A phenylalanine on an exposed strand marks the site studied here on immunity protein 50 of a polymorphic toxin system from Gammaproteobacteria. The binder is a 63-residue minibinder. Every structure and every change in binding described here is computed, and none has been measured.

Target sequence: MWFECALHKEKITHMFGDVFELKDAQLNEFYFHETSSIRFLFSIKGIPQKHPKKWDDNGYNAMNIVLGFDGVKNFNANCCKVNFICNPDIHSSQGKSTISVKSEMGSIFCESEFLTIENISPYTDIRWD

Starting binder: MELTAEEVNQVFDSFLAEYRAQKDGKRELRFRKVPGSDSDAISLTLIKDGGTEVTEVVFKVKN

This is the structural model for those sequences.
Amino acid sequence: MWFECALHKEKITHMFGDVFELKDAQLNEFYFHETSSIRFLFSIKGIPQKHPKKWDDNGYNAMNIVLGFDGVKNFNANCCKVNFICNPDIHSSQGKSTISVKSEMGSIFCESEFLTIENISPYTDIRWD
Amino acid sequence: MELTAEEVNQVFDSFLAEYRAQKDGKRELRFRKVPGSDSDAISLTLIKDGGTEVTEVVFKVKN
């Protein structure tokens, strides 16, 4: 799995088990912060089958996922875009993690020392019932 | 305001160059969809000078 060497991968495995694909995801935001860190914020449709009961009470139908890349060594972007659906190509290994996001018009690529699962949280997206 | 895809690239490259020129590690460059269900607006935000100065451009992408 793409998160095999990610820091805090238990946030994924606790919710989704050992298999989770980040596909048909909306890239809502990315940002550079501090000296060598980049974060990507994705939304996906649906929530895990096993979830806290209070999620049902709140009507959550989607997940936000925040990925952090720390110790960034390379960043390349051509025709940067957000607010589109994509299938990010993510790999993690010891000391090297990468993400590639492609759109019709361009691409974003990042290579870092670490990949961190920063946050996974439910929300209600009014576009979906 | 509305920007073409090429104009968005030019602004992003300019802000990224300014971000990289900062000597202080307390800096941020954020490219995001503006929150809200009614808007396709996008913002590009640069925080610099140790977190004390903010420059932001809000736009829609021209088809």
């Amino acid at each position: 799995m793409w998160f095999e060497c990610a820091l805090h991968k238990e946030k994924i495995t606790h919710m989704f088990g050992d298999v989770f694909e980040l596909k048909d995801a909306q890239l809502n935001e990315f940002y550079f912060h501090e000296t060598s860190s980049i974060r990507f914020l994705f939304s996906i449709k649906g929530i895990p089958q096993k979830h806290p009961k209070k999620w049902d009470d709140n009507g959550y139908n989607a997940m936000n996922i925040v990925l952090g890349f720390d110790g960034v060594k390379n960043f390349n972007a051509n025709c940067c875009k957000v607010n589109f659906i994509c299938n990010p190509d993510i790999h993690s290994s010891q000391g090297k993690s990468t993400i590639s996001v492609k759109s019709e018009m361009g691409s974003i690529f990042c290579e870092s020392e670490f990949l961190t699962i920063e946050n996974i949280s439910p929300y209600t997206d009014i576009r979906w019932d | 305001m509305e920007l073409t895809a090429e104009e968005v690239n030019q602004v992003f490259d300019s802000f990224l160059a300014e971000y990289r020129a900062q000597k202080d590690g307390k800096r941020e460059l954020r490219f995001r969809k503006v929150p809200g269900s009614d808007s396709d607006a996008i913002s590009l935000t640069l925080i610099k000078d140790g977190g004390t100065e903010v420059t932001e451009v809000v736009f829609k992408v021209k088809n």

That phenylalanine, target F32, meets binder F12, L16, Y19 and L29. The binder's second strand pairs with the backbone of target N28, F30 and F32, while its helix reaches across to target C79 and C80. The starting binder is the current lead until a variant improves on it.

## Variant 1: S37A

Binder S37, in a loop, grazes target I126. Is any binding benefit predicted from S37A?

Result: No benefit and no harm are predicted. Alanine rests against target I126, but this small nonpolar contact seems to add little.

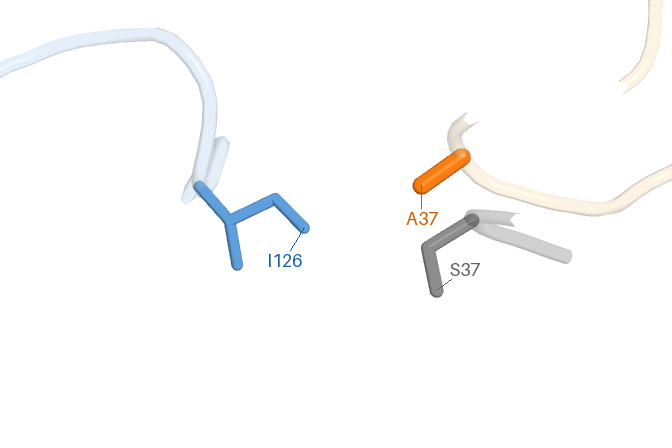
S37A beside target I126, with the old side chain gray, the new one orange and the target residue blue. Each close-up shows one of several predicted models, with close polar atoms joined by dashes; the text follows the consensus of the predictions, so the two can differ.

## Variant 2: L29A

Binder L29, on the second strand, meets target F32 through both backbone and side chain. Should L29A be considered a predicted gain-of-binding variant?

Result: No, it is predicted to lose binding. Alanine keeps the backbone hydrogen bond and still touches target F32, but probably buries less of the ring.

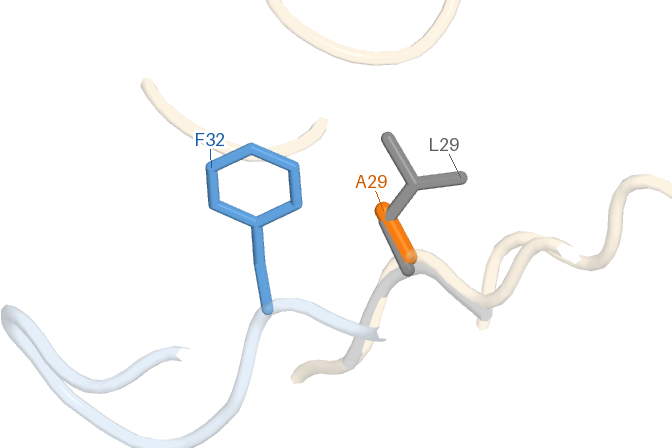
L29A beside target F32.

## Variant 3: F31V

Binder F31 pairs with the backbone of target F30 and lies against target F30, C80 and V82. Would F31V be expected to bind any differently from the current lead?

Result: Yes, it is expected to bind more strongly, and it becomes the current lead. Valine keeps the pairing and the contacts with target F30 and V82. Binder Y19 now reaches target H33, binder I42 reaches target K81, and binder N9 shifts its packing from target C79 to N78. A compact side chain suited to strands may let the surfaces settle together.

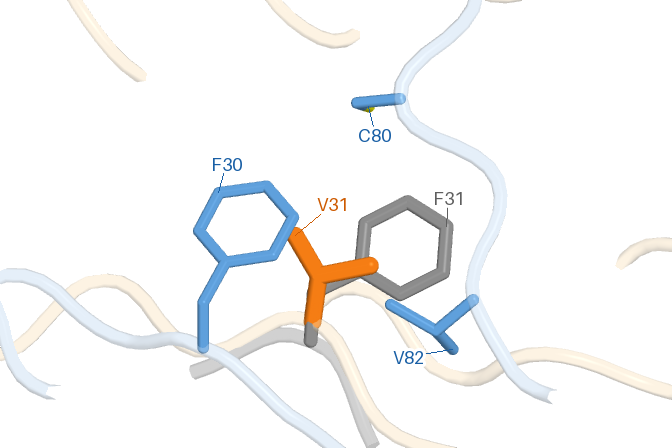
F31V with target F30, C80 and V82.

## Variant 4: K60I

Binder K60, on the fourth strand, has no lasting contact with the target. Does K60I bring any predicted benefit?

Result: It is predicted neither to help nor to hurt. Isoleucine also stays clear of the target, which likely explains this.

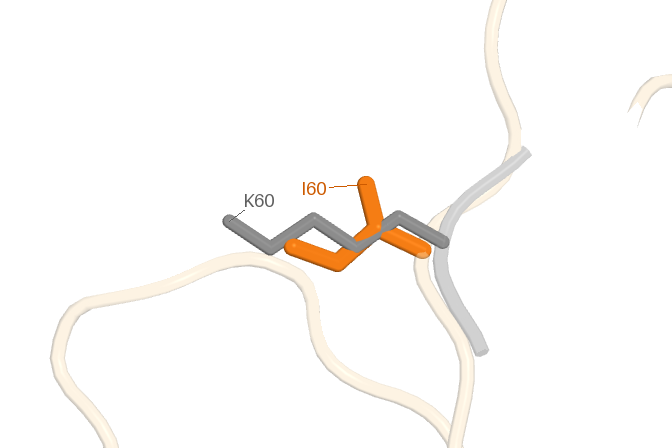
K60I, with no target residue near enough to draw.

## Variant 5: R27N/V31E/R32V

Binder R27, in a loop, hydrogen-bonds to the backbone of target E34. Binder V31 touches target F30 and V82, and binder R32 touches target E29. Is R27N/V31E/R32V a predicted gain-of-binding variant?

Result: No, computed binding weakens. Asparagine loses the loop contact, while the new valine still meets target E29. Glutamate keeps its position's contacts, adds target K81 and bonds to the backbone of target V82. A charge in this nonpolar patch may be costly, though no mutation is isolated.

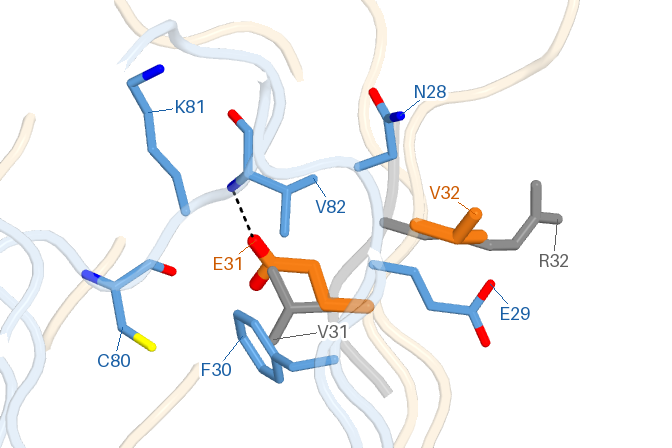
V31E/R32V with target N28, E29, F30, C80, K81 and V82.

## Variant 6: Y19M/L29Y/K62V

Binder Y19, on the helix, lies against target F32 and H33 and bonds to the backbone of target H33 and E34. Binder L29 also meets target F32, and binder loop residue K62 brushes target M105. Would Y19M/L29Y/K62V change predicted binding?

Result: Yes, predicted binding is far weaker. No reliable bound arrangement emerges, so the new contacts are unknown. Losing the hydrogen bonds of binder Y19 and crowding target F32 are both possible causes.

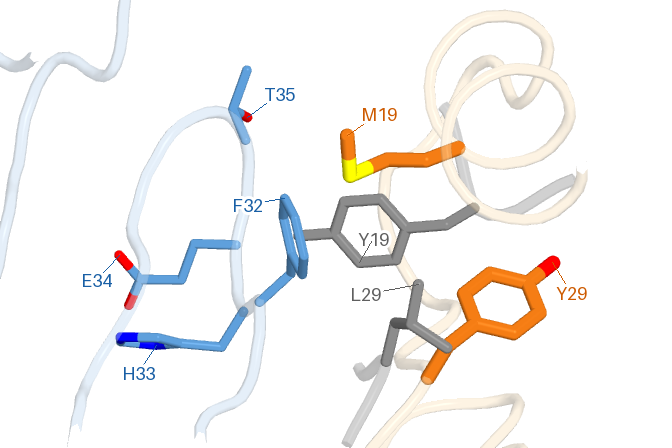
Y19M/L29Y laid onto the earlier design's pose, with target F32, H33, E34 and T35.

## Variant 7: I42K

Binder I42, on the third strand, rests against target K81 and V82. Is any benefit expected from I42K?

Result: None, it is a predicted liability. Lysine keeps target V82 but loses target K81, although binder R27 gains contact with target T35. Poorer nonpolar packing or repulsion between the lysines may be responsible.

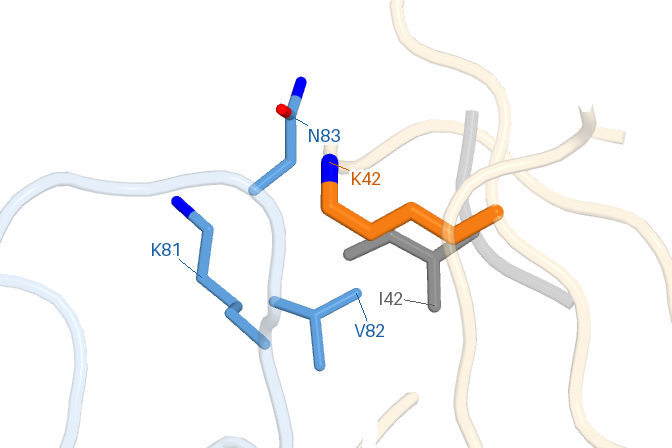
I42K with target K81, V82 and N83.

## Variant 8: A5P

Binder A5, near the start of the helix, touches target C79. Should A5P count as a predicted gain in binding?

Result: No, the prediction is neutral. Proline keeps the contact and is probably tolerated because a helix's first turn does not need its backbone amide hydrogen.

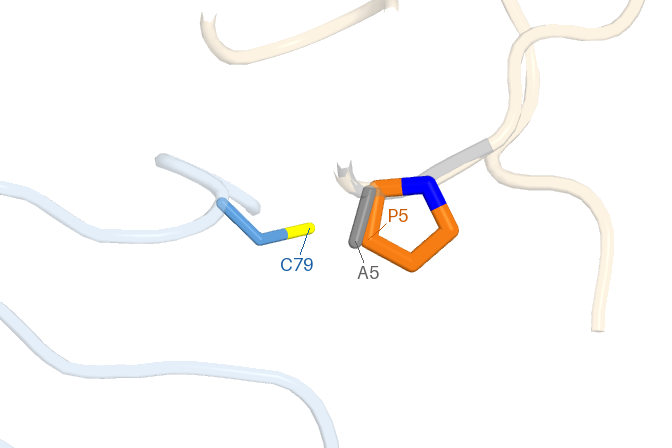
A5P beside target C79.

## Variant 9: V8F/Y19R/V31Y

Binder V8, on the helix, skims target C79 and C80. Binder Y19 engages target F32 through E34, and binder V31 meets target F30 and V82. Would V8F/Y19R/V31Y be expected to bind differently from the current lead?

Result: Yes, it is expected to bind far more weakly, and it cannot be placed on the target with confidence. Added aromatic bulk may crowd the interface, and arginine may be a poor substitute for tyrosine, but this variant cannot separate those effects.

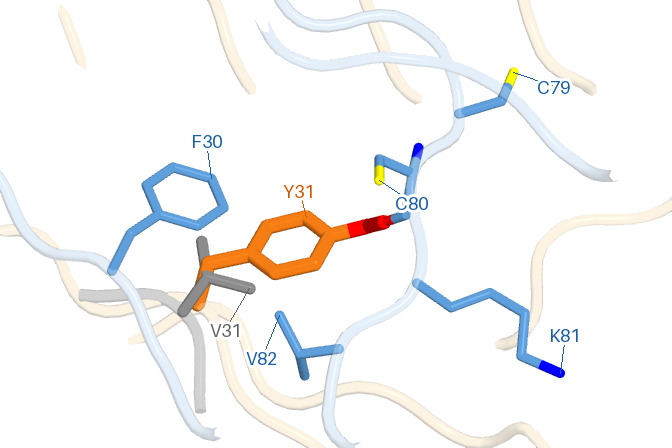
V31Y with target F30, C79, C80, K81 and V82.

## Variant 10: S39P

Binder S39 sits in a loop without a stable partner on the target. Does S39P offer any computed benefit?

Result: Computed binding is about the same. The proline backbone bonds to target N83, and binder R27 to the backbone of target T35. Such bonds may do little more than replace bonds to water.

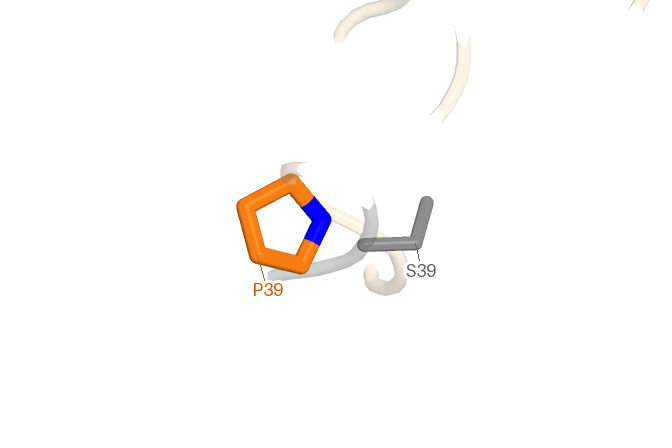
S39P, with no target residue near enough to draw.

## Variant 11: R27L/I42R/V61Y

Binder R27 bonds to the backbone of target E34, and binder I42 touches target K81 and V82. Binder V61, on the fourth strand, also touches target K81. Is R27L/I42R/V61Y predicted to gain binding?

Result: No, it is predicted to be neutral. Leucine only brushes target F32 through E34. Arginine touches target V82 and bonds to its backbone, but sits near the like charge of target K81, while tyrosine meets target M105. The helix gains contacts with target E34, T35 and F75 and loses some with target N78 and C79, so the changes may cancel.

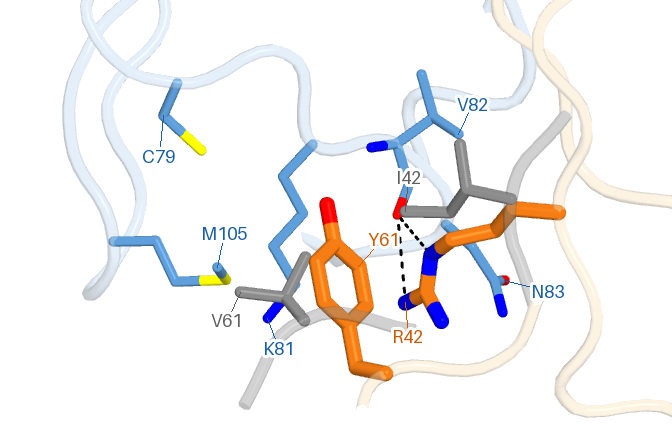
I42R/V61Y with target C79, K81, V82, N83 and M105.

## Variant 12: E6K/D13N/T55D

Binder E6 and D13, on the helix, and T55, on the fourth strand, make no persistent target contact. Would E6K/D13N/T55D alter predicted binding?

Result: Yes, predicted binding is stronger, and all three mutations join F31V in the current lead. None of the new residues engages the target, and binder I42 loses target K81, so the contacts do not explain the gain. Redistributed surface charge is one possibility.

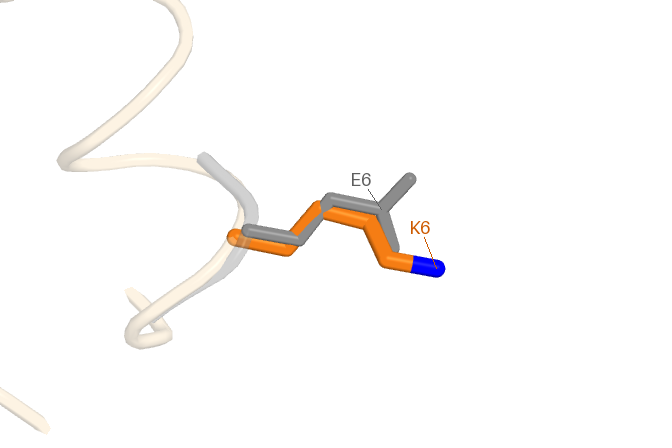
E6K, with no target residue near enough to draw.

## Variant 13: R27K

Binder R27 still bonds to the backbone of target E34. Is there a predicted benefit from R27K?

Result: There is no predicted benefit or cost. Lysine only grazes target F32 through T35, suggesting that the arginine's hydrogen bond is dispensable.

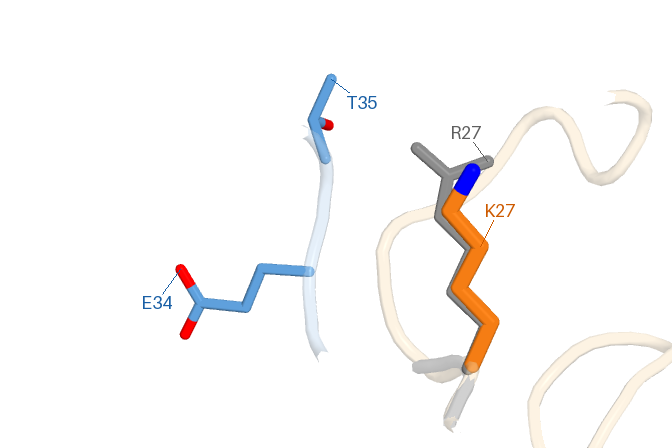
R27K with target E34 and T35.

## Variant 14: Y19L/R30Y/V31L

Binder Y19 engages target F32 through E34. Binder R30 forms a salt bridge with target E29 and lies against target Y31, while binder V31 now touches target F30, C80 and V82. Should Y19L/R30Y/V31L be considered a predicted gain?

Result: No, it is modelled to lose binding. Binder L19 keeps only target F32, and binder Y30 only target Y31, while binder L31 adds target K81. Binder F12 also slips off target F32. The lost hydrogen bonds and salt bridge plausibly contribute, in unknown shares.

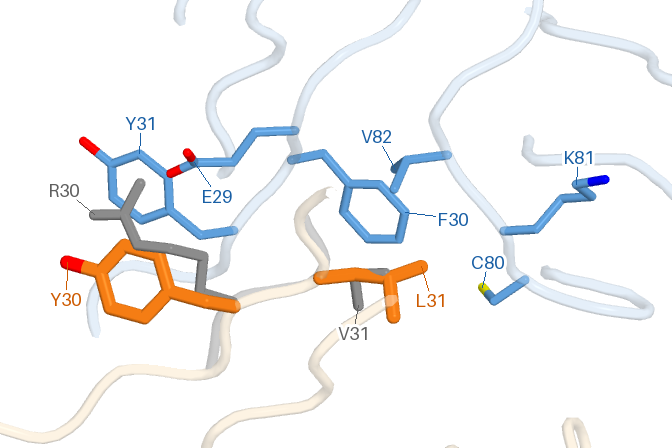
R30Y/V31L with target E29, F30, Y31, C80, K81 and V82.

## Variant 15: R32G/S39P/F59E

Binder R32 leans on target E29, while binder S39 and fourth-strand F59 have no steady partner on the target. Would R32G/S39P/F59E be expected to bind any differently?

Result: Yes, weaker binding is expected. Glycine scarcely reaches the target, proline again bonds to target N83, and glutamate stays off the interface. S39P alone is neutral in an earlier lead, so suspicion falls on glycine loosening the paired strand or glutamate disturbing the binder's fold.

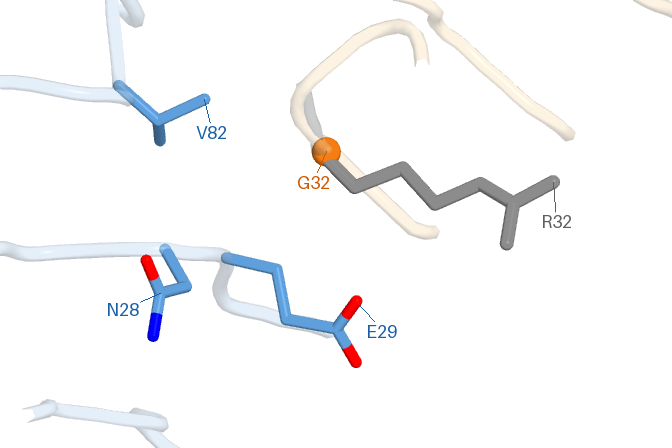
R32G with target N28, E29 and V82.

## Variant 16: K48M

Binder K48, on the third strand, lies outside the interface. Is any benefit predicted from K48M?

Result: None, the mutation is a computed liability. Methionine makes no lasting target contact either, so the contacts leave this unexplained.

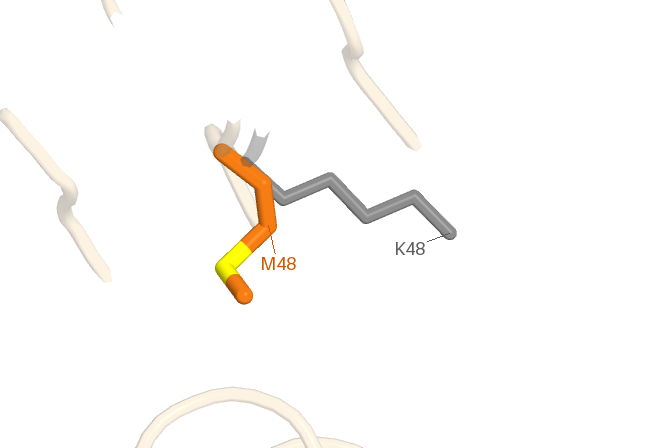
K48M, with no target residue near enough to draw.

## Variant 17: Y19R

Binder Y19 covers target F32 and H33 and bonds to the backbone of target H33 and E34. Is Y19R alone a predicted gain-of-binding variant?

Result: No, it brings a large predicted loss. Arginine finds no stable contact and the binder shifts, with its N9 giving up hydrogen bonds to target N78 and C79 for one to target A77. Tyrosine's rigid ring and hydroxyl probably anchor the helix in a way that a flexible, charged side chain cannot.

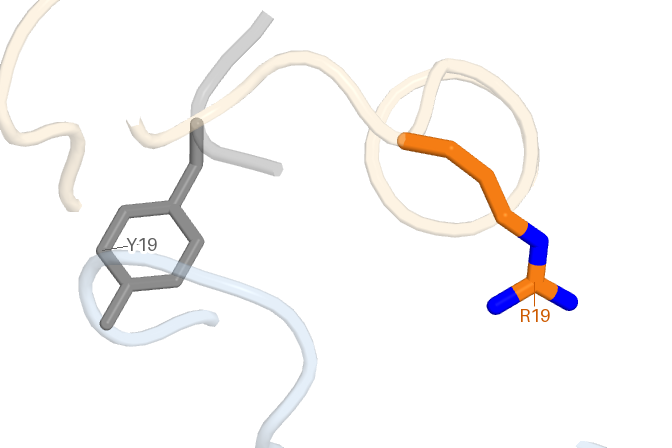
Y19R with the old binder laid onto the new pose and no target residue near enough to draw.

## Variant 18: V31I/K33N/D40S

Binder V31 touches target F30, C80 and V82. Binder K33, on the second strand, pairs with target N28 and rests on target N83, which binder loop residue D40 grazes. Would V31I/K33N/D40S change modelled binding?

Result: Yes, modelled binding weakens. Asparagine adds a hydrogen bond to target N83, but serine makes no stable contact, isoleucine loses target C80, and binder F12 loses target F30. Disturbed nonpolar packing may outweigh the new bond, though no single mutation can be blamed.

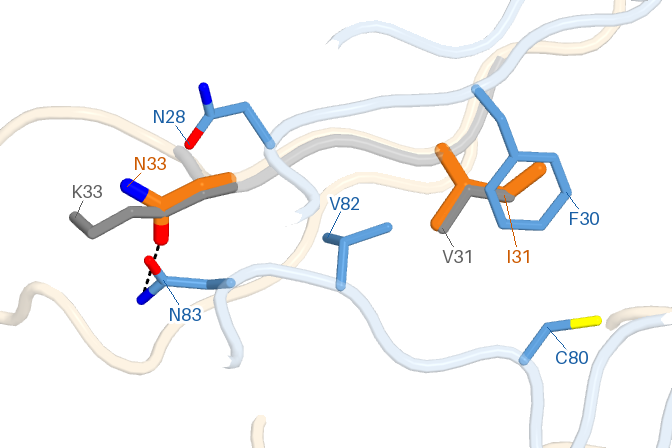
V31I/K33N with target N28, F30, C80, V82 and N83.

## Variant 19: L16F/L29F/K33E

Binder L16, on the helix, and L29 both touch target F32, while binder K33 meets target N28 and N83. Is any benefit expected from L16F/L29F/K33E?

Result: None, the combination is a predicted liability. Both new rings touch target F32, binder F16 adds target F75, and glutamate forms a salt bridge with target R127. However, binder R27, E28 and R30 lose contacts with target E34, Y31 and E29, respectively. The larger rings may displace that stretch of the binder, though their effect is not isolated.

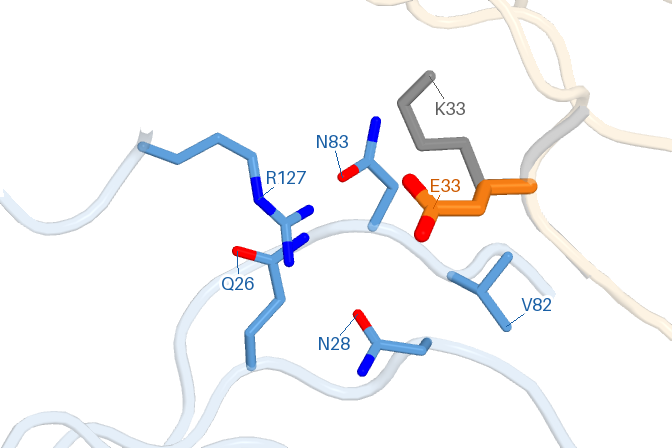
K33E with target Q26, N28, V82, N83 and R127.

## What the predictions favor

The best design overall is variant 12, which carries E6K/D13N/F31V/T55D. It is predicted to bind better than the starting binder, with a confidently modelled interface.

Final binder: MELTAKEVNQVFNSFLAEYRAQKDGKRELRVRKVPGSDSDAISLTLIKDGGTEVDEVVFKVKN

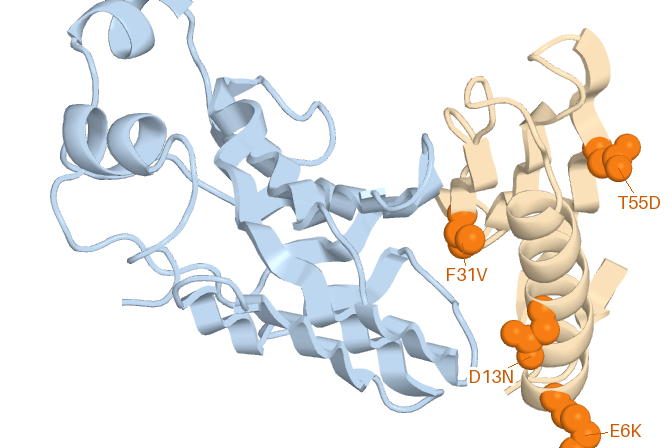
The final complex, with the target pale blue, the binder pale orange and the side chains that differ from the start as orange spheres.

The predictions favor a binder strand paired with target N28, F30 and F32, with binder F12, L16 and L29 forming a nonpolar cover over target F32. The clearest preference is for tyrosine at binder position 19, where it combines aromatic packing with hydrogen bonds to the target backbone. On the binder's strands, leucine is favored over alanine at 29, compact valine over phenylalanine at 31, and nonpolar isoleucine over lysine at 42. The best design also keeps the hydrogen bonds of binder N9 and the salt bridge of binder R30, though neither is tested alone.

Away from the interface, the predictions favor E6K/D13N/T55D as a group and lysine over methionine at binder position 48, for reasons the contacts do not reveal. They argue against replacing binder Y19 or trimming binder L29 to alanine. More tentatively, since the evidence comes largely from combined mutations, they discourage charge or extra bulk at binder position 31, glycine in the paired strand, and additional rings around target F32.